# Shaping a minibinder against pdtaR

The target is the putative transcriptional regulatory protein pdtaR from Erythrobacteraceae, or possibly one domain of it: MLSALNTIKMEVQPITCAGQSRKVLVVEDEALILMDLSMALEVAGYRVTGEALSLGDARRLLKSEKPEVAVLDINVGNETVWPLARELAGQGIALVFVSANLHHEQLRDEFAGWPRLEKPVECAKLVTAIEAATTQAKT

The starting design is a 79-residue minibinder: GKSDFESLIELFEKLEKSAGDMSPRFRRKLRRYYRMFRREIEKGVKKMDSEEEVKAYYEKAVKEFAARMRKYIREQKNQ

In silico complex, binder last:
């Protein structure tokens, strides 16, 4: 029933934000995975404003442009993302965690409210997580 | 003959040419991805002790990079 109404009046292109793509920072130390995430995000209509292979690169990118959401691998080089995640959350930036292994105490405790996805990441699940995280950050 | 990295540069140049008349922003992203990938390969190779390991790692990694680059270029042309 609802799909028939959408067919009649609302048969339009896939829904995008009205000329405003959400700005996304991606932090991932493996180049090929970073490419996969960044490409999926751009295809989905997001603006990838930063692509960081390290926590240091991520901090440098934040100085030039503030994202609305950060997609964060938990292990970045020989470090974990937690200090950066605290900085981002403290600035009101939404978080989405991505990892090969989601068994981390911080995801159950400190960051329990933020979406997490297991690698390999499906594009539709990534989009859903970003929109949920962004809505959550605004409330 | 050519070093493995000379072959990677040639591959990237072919991929960049196949992108055709692309925006400067897209061209900069392709080059950034190439530089990130090259650095990752250089680091990975340094951790390996045998030429056989290096060759296998390099061949697999380059194949995966090329596949991703072709997909990215194709998807950008469709948008």
């Amino acid at each position: 029933m609802l799909s028939a109404l959408n067919t009649i009046k609302m048969e339009v292109q896939p829904i995008t934000c009205a000329g405003q793509s959400r700005k996304v920072l991606v932090v991932e130390d493996e180049a090929l995975i970073l490419m996969d995430l960044s490409m999926a995000l751009e295809v989905a209509g997001y603006r990838v404003t930063g692509e960081a292979l390290s926590l240091g690169d991520a901090r440098r990118l934040l100085k030039s442009e503030k994202p609305e959401v950060a997609v964060l691998d938990i292990n970045v080089g020989n470090e974990t993302v937690w200090p950066l995640a605290r900085e981002l959350a403290g600035q009101g930036i939404a978080l989405v965690f991505v990892s090969a292994n989601l068994h981390h105490e911080q995801l159950r405790d400190e960051f329990a409210g933020w979406p997490r996805l297991e690698k390999p990441v499906e594009c539709a699940k990534l989009v859903t997580a970003i929109e949920a995280a962004t809505t959550q950050a605004k409330t | 003959g050519k070093s493995d990295f000379e072959s990677l540069i040639e591959l990237f140049e072919k991929l960049e040419k196949s992108a055709g008349d692309m925006s400067p922003r897209f061209r900069r992203k392709l080059r950034r991805y190439y530089r990130m990938f090259r650095r990752e390969i250089e680091k990975g190779v340094k951790k390996m002790d045998s030429e056989e390991e290096v060759k296998a790692y390099y061949e697999k990694a380059v194949k995966e990079f090329a596949a991703r680059m072709r997909k990215y270029i194709r998807e950008q042309k469709n948008q």

The site centers on a target helix bearing the nonpolar residues A31, L32, L34, M35, M39 and V43, with L53 on a nearby loop. Acidic groups border this surface, including D36 and E42 on the helix and E51 on a strand. The binder meets it with its second and third helices.

Every structure and every change in binding described here comes from computation, not experiment. Each variant is made from, and compared with, the best design so far, called the current lead.

## The rim at target V43

The mutation E75→Y, on binder helix 3, is predicted to bind better. Both the glutamate and the tyrosine rest against target V43, but an aromatic ring is a more natural partner for valine, and it removes a negative charge from an interface with an acidic target. Either effect could account for the gain. This variant becomes the current lead.

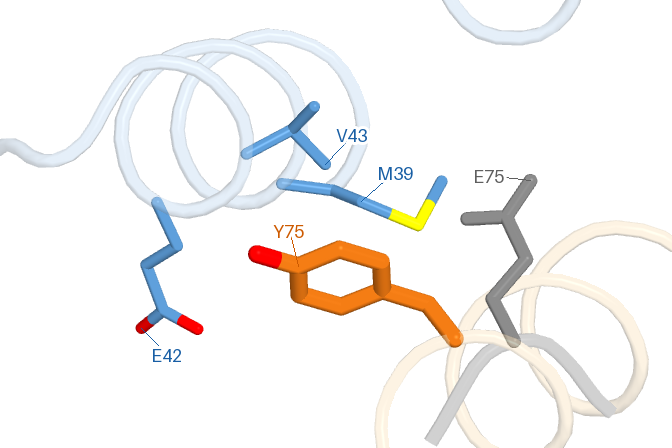
E75→Y near target M39, E42 and V43, with the old side chain in gray, the new one in orange and target residues in blue. Dashes in these pictures mark polar contacts in a single prediction; the text follows the consensus of the predictions, so the two can differ.

## Helix 2 and the acidic edge

Binder R39→Q leaves the prediction about level. Neither side chain holds a steady contact with the target, so there is little to gain or lose, and the lead keeps its arginine.

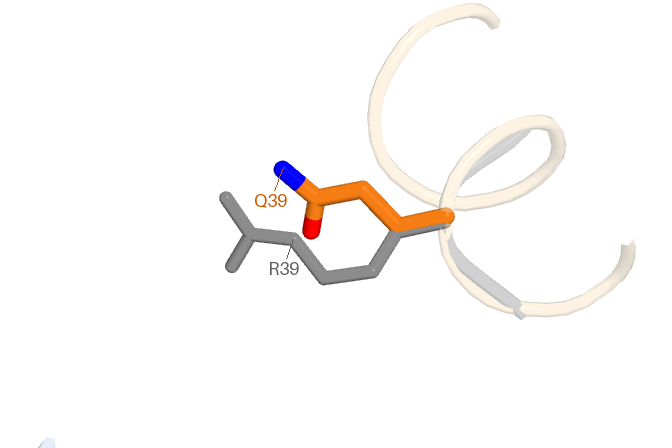
Binder R39→Q, with no target residue near enough to be drawn.

Binder M36→R comes out behind in the prediction. The methionine lies against target A31, L34 and L53. Arginine stays on L53 and reaches target E51 with a salt bridge and a backbone hydrogen bond, but it gives up A31 and L34. A charge appears to be a poor fit for this nonpolar spot, even with a partner in reach, and it is not kept.

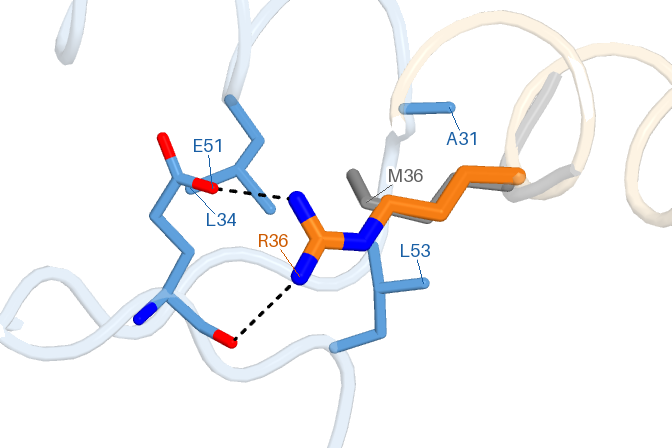
M36→R among target A31, L34, E51 and L53.

Pairing R39→Q with E40→D in the binder gives a tie by the score. The glutamine only grazes target L53. The shorter aspartate no longer touches target E30, but it preserves the glutamate's packing on target A31 and its hydrogen bond to that residue's backbone. The lead is unchanged.

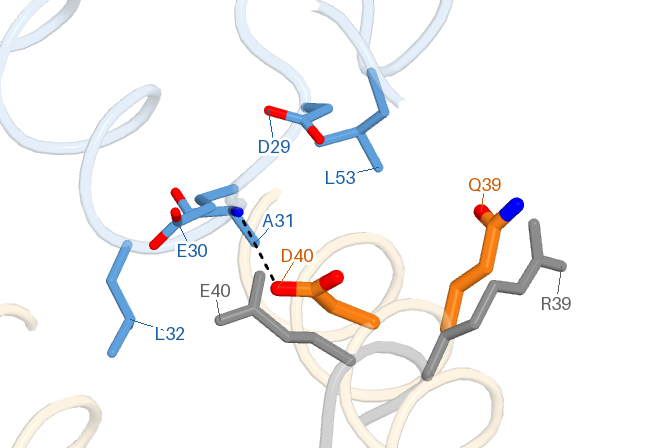
E40→D and R39→Q near target E30, A31 and L53.

A variant with binder K29→R and Y75→K is predicted to bind far worse. The lysine at 29 forms a salt bridge with target E42, and arginine adds packing there and a bridge to target E51. At 75, however, lysine scarcely reaches target V43, where the ring had packed. Binder E40 and Y72 also lose their hydrogen bonds to target A31 and E42. Losing the ring is a plausible cause, but this variant cannot separate the two mutations, and both are dropped.

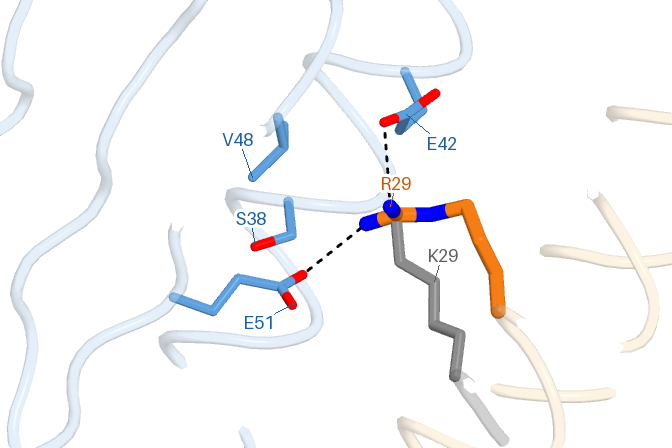
K29→R, from the variant that also carries Y75→K, near target S38, E42, V48 and E51.

Binder K29→R alone is inferior by the score. Arginine again bridges target E42 and E51, while binder Y72 stops packing against E42. These contacts do not clearly explain the decline. Because it is smaller than that of the pair, Y75→K probably carried a cost of its own. The lead retains K29.

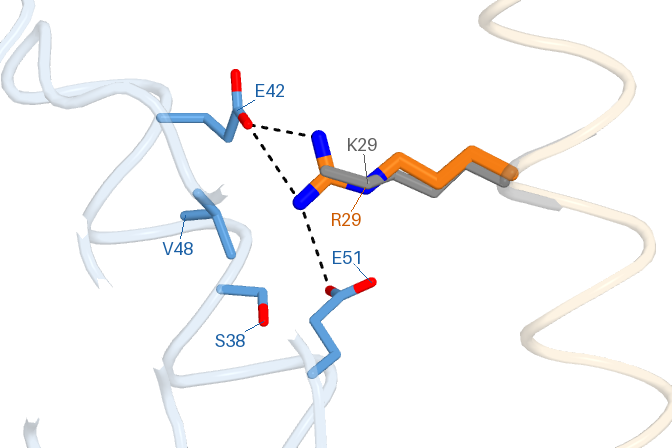
K29→R alone, beside target S38, E42, V48 and E51.

Together, binder R32→K and E40→V come out far behind in the prediction. Lysine maintains the arginine's salt bridge to target E51, although binder Y33 loses contact with that glutamate. Valine touches target A31 and L53, but its side chain cannot accept the hydrogen bond that E40 takes from the A31 backbone. That missing bond may matter, though neither mutation is tested alone and neither is kept.

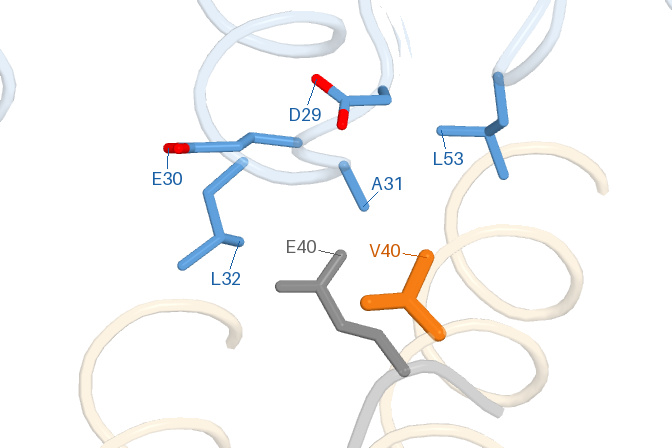
E40→V, from the variant that also carries R32→K, near target E30, A31 and L53.

## The nonpolar patch from target L32 to L53

Binder F65→W is predicted to bind about as well as the current lead. Tryptophan covers target L32 and M35 just as phenylalanine does. There seems to be room for the larger ring but no reward for it, so F65 stays.

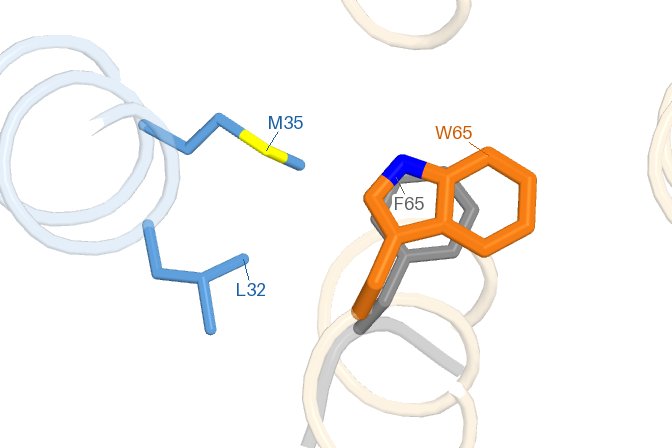
F65→W against target L32 and M35.

The combination of binder M36→L and E40→D comes out ahead in the prediction. Leucine touches only target L53, whereas methionine also reached A31 and L34. Aspartate keeps the hydrogen bond to the A31 backbone but sheds the glutamate's packing. Nearby, binder Y33 settles against target L34, R39 bonds to the backbone of target D29, and Y75 packs on target E42.

The shorter, less flexible side chains may let their neighbors seat better. The earlier tie involving E40→D points toward the leucine or the pairing as the source of the gain, but M36→L is not tested alone. Both mutations enter the current lead.

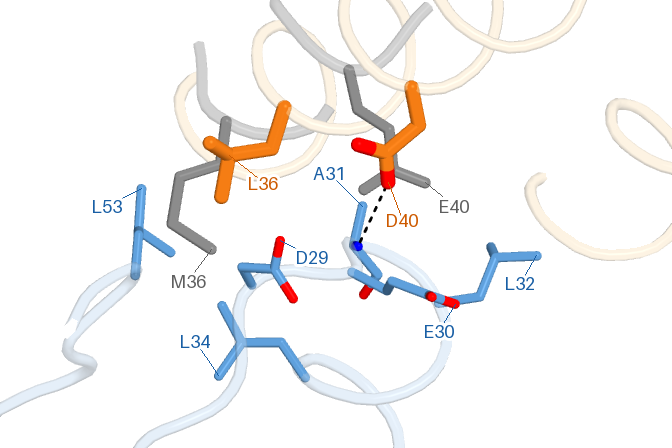
M36→L and E40→D near target A31, L34 and L53.

Binder F65→M is far inferior by the score. Methionine holds on to target L32 but loses M35, and binder R68 loses its hydrogen bond to the L32 backbone. Since phenylalanine and tryptophan both span the two target residues, a broad ring seems to supply something that a slender nonpolar chain cannot. The lead keeps F65.

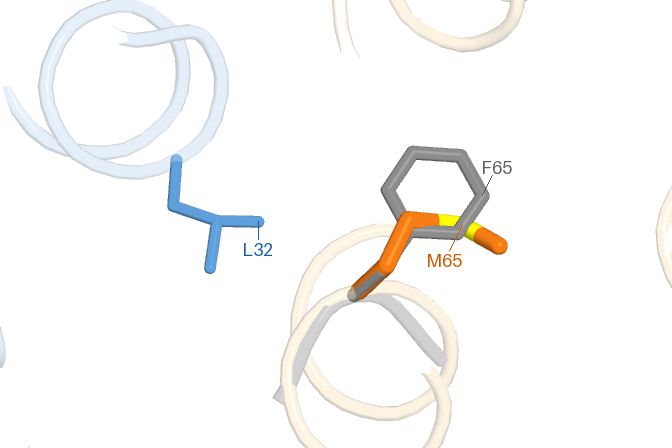
F65→M beside target L32, with the old binder laid onto the new pose.

## The flanks of helix 2

On this lead, binder K29→R comes out about even in the prediction. The pose shifts, and arginine extends the lysine's bridge with target E42 into a network that includes target E51, S38 and the V48 backbone. Meanwhile, binder R32 and Y33 lose hydrogen bonds to E51. Arginine may be rearranging the polar contacts more than strengthening them, which would fit its lack of benefit in either background. K29 remains.

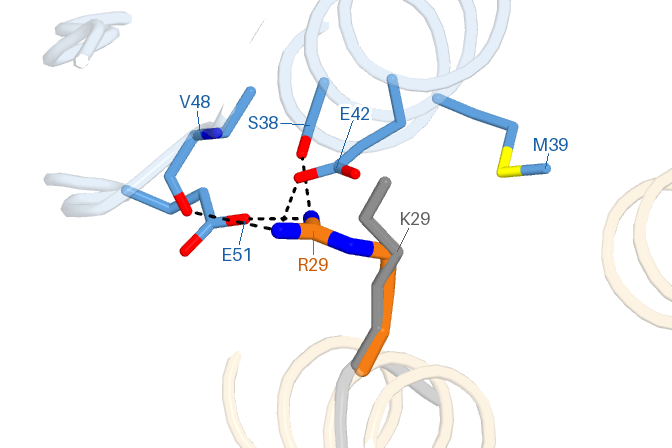
K29→R among target S38, E42, V48 and E51, with the old binder laid onto the new pose.

Binder R39→T also makes no real difference to the score. Threonine trades the hydrogen bond to the target D29 backbone for packing on target L53, and the pose shifts, drawing binder Y33 away from target L34 and E51. As with glutamine, the position appears tolerant. The lead stays as it is.

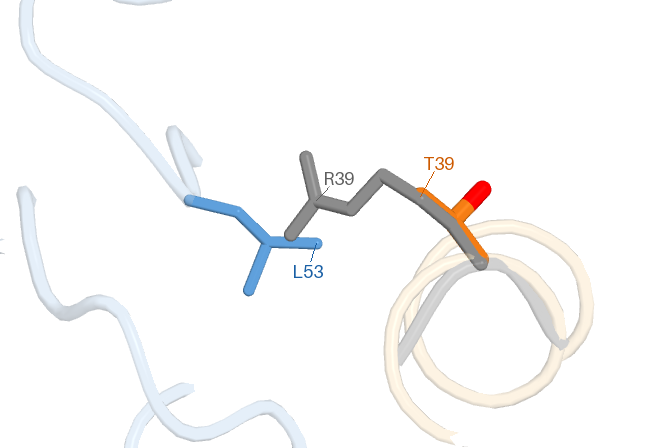
R39→T next to target L53, with the old binder laid onto the new pose.

## Along the target's helix and strand

Binder R68→M is predicted to bind far worse. Arginine lays its long chain across target L32, M35 and D36, forms a salt bridge with D36, and donates a hydrogen bond to the L32 backbone. Methionine preserves the packing and even reaches target M39 in a shifted pose, but it makes neither polar interaction. Packing alone appears insufficient here, and R68 is retained.

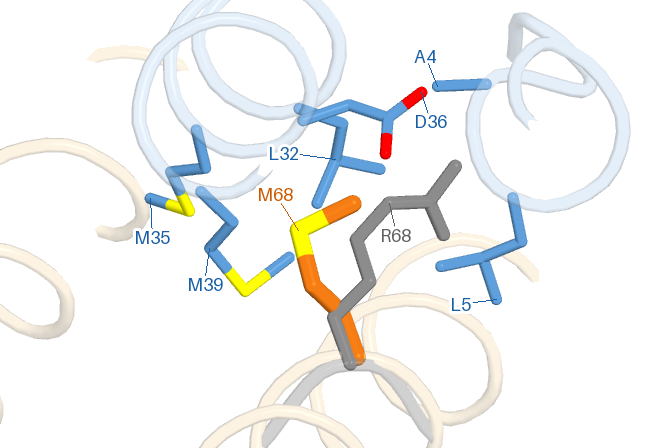
R68→M over target L32, M35, D36 and M39, with the old binder laid onto the new pose.

A variant carrying binder R32→H and F65→I falls far behind in the prediction. Histidine, shorter and mostly neutral, replaces the salt bridge to target E51 with a hydrogen bond. Isoleucine loses target M35 and only brushes L32. The result is consistent with the preference for a ring at 65, but the lost charge could also contribute. Both mutations are discarded.

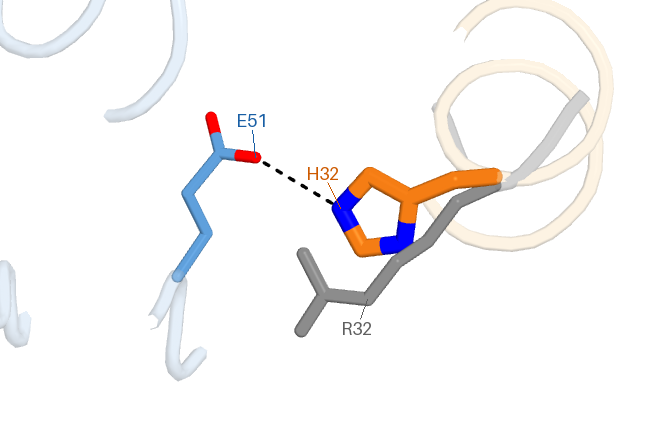
R32→H, from the variant that also carries F65→I, facing target E51, with the old binder laid onto the new pose.

Binder Y33→K is on a par with the current lead by the score. Tyrosine packs on target L34, M35 and E51 and hydrogen-bonds to E51. Lysine keeps the M35 contact and forms a salt bridge with E51, perhaps making up in charge what it loses in packing. The lead keeps its tyrosine.

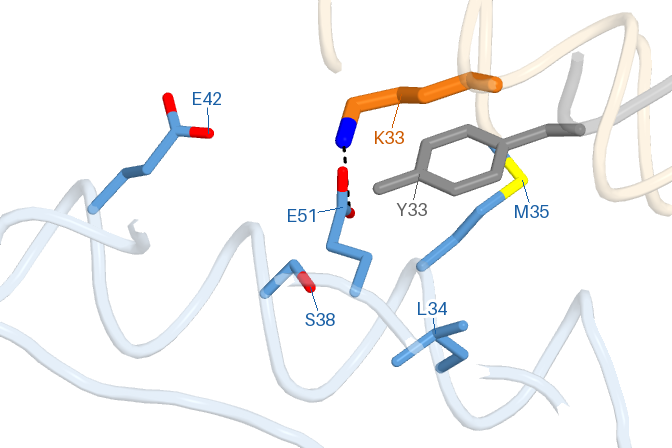
Y33→K near target L34, M35 and E51.

Binder R68→H comes out far behind in the prediction. Histidine still packs on target L32 and M35 and hydrogen-bonds to target D36, but the salt bridge and the bond to the L32 backbone are gone. Methionine lacks the same interactions, which suggests that arginine's reach and charged tip are what suit this position. R68 stays.

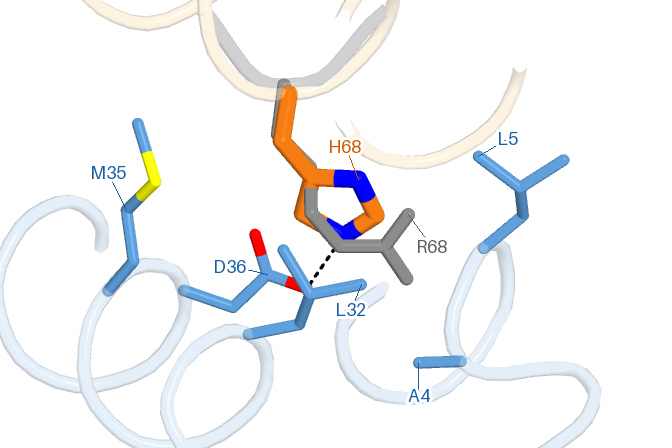
R68→H over target L32, M35 and D36, with the old binder laid onto the new pose.

Binder Y72→F is predicted to bind better. Removing the hydroxyl eliminates a hydrogen bond to target E42, while the ring stays on M39 and E42 and now also reaches target V43. The pose shifts: binder R25 bridges to E42, though it also approaches the like charge of target R47, and binder Y33 loses its hydrogen bond to target E51. Fuller nonpolar coverage, with E42 served by basic residues, may be worth more than the tyrosine's bond. The mutation is kept.

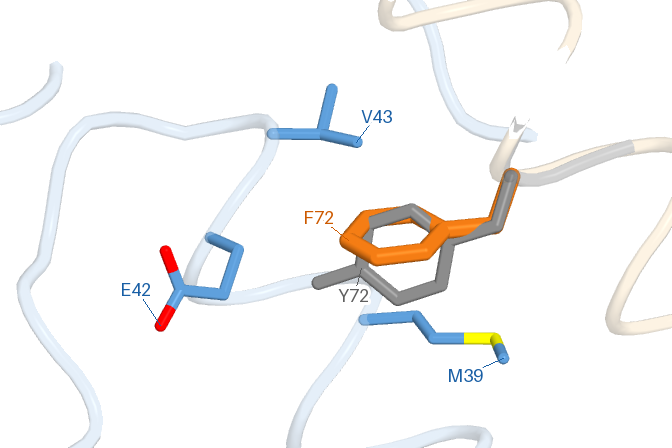
Y72→F against target M39, E42 and V43, with the old binder laid onto the new pose.

## What this target wants

The best design carries M36→L, E40→D, Y72→F and E75→Y. It is predicted to bind far better than the starting design, and its interface is modelled with confidence.

Its sequence is: GKSDFESLIELFEKLEKSAGDMSPRFRRKLRRYYRLFRRDIEKGVKKMDSEEEVKAYYEKAVKEFAARMRKFIRYQKNQ

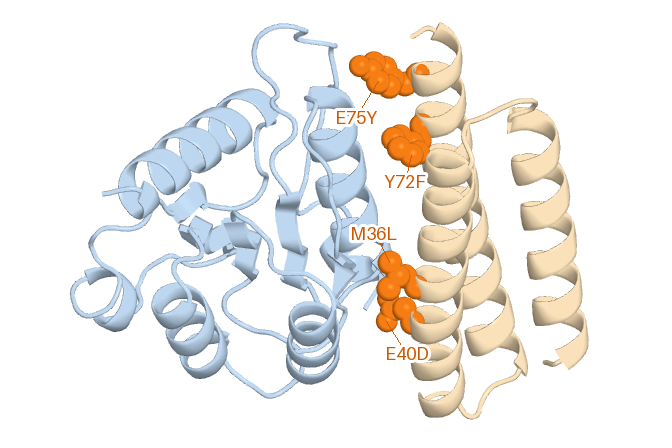
The final complex, with the target in pale blue, the binder in pale orange and the side chains that differ from the start as orange spheres.

The predictions favor aromatic rings on binder helix 3, laid along the target's nonpolar stripe: phenylalanine or tryptophan at 65 over M35, phenylalanine at 72 over M39 and V43, and tyrosine at 75 against V43. Among these rings they favor arginine at 68, which both packs on the target helix and pairs with its D36.

On binder helix 2, they favor a nonpolar residue at 36, facing target L53, and an acceptor at 40 for the target A31 backbone, with leucine and aspartate the best pair tried. Binder K29 and R32 provide positive charge for target E42 and E51. Binder position 39 tolerates arginine, glutamine or threonine, and position 33 accepts tyrosine or lysine.

The predictions argue against arginine at binder position 36, a nonaromatic residue at 65, and methionine or histidine at 68. Lysine at 75, valine at 40 and replacements for R32 are suspect, though each is seen only alongside another mutation. Extra salt bridges are no guarantee of better predicted binding, as arginine at 29 shows, so charges are best kept to the acidic border and the nonpolar center kept covered.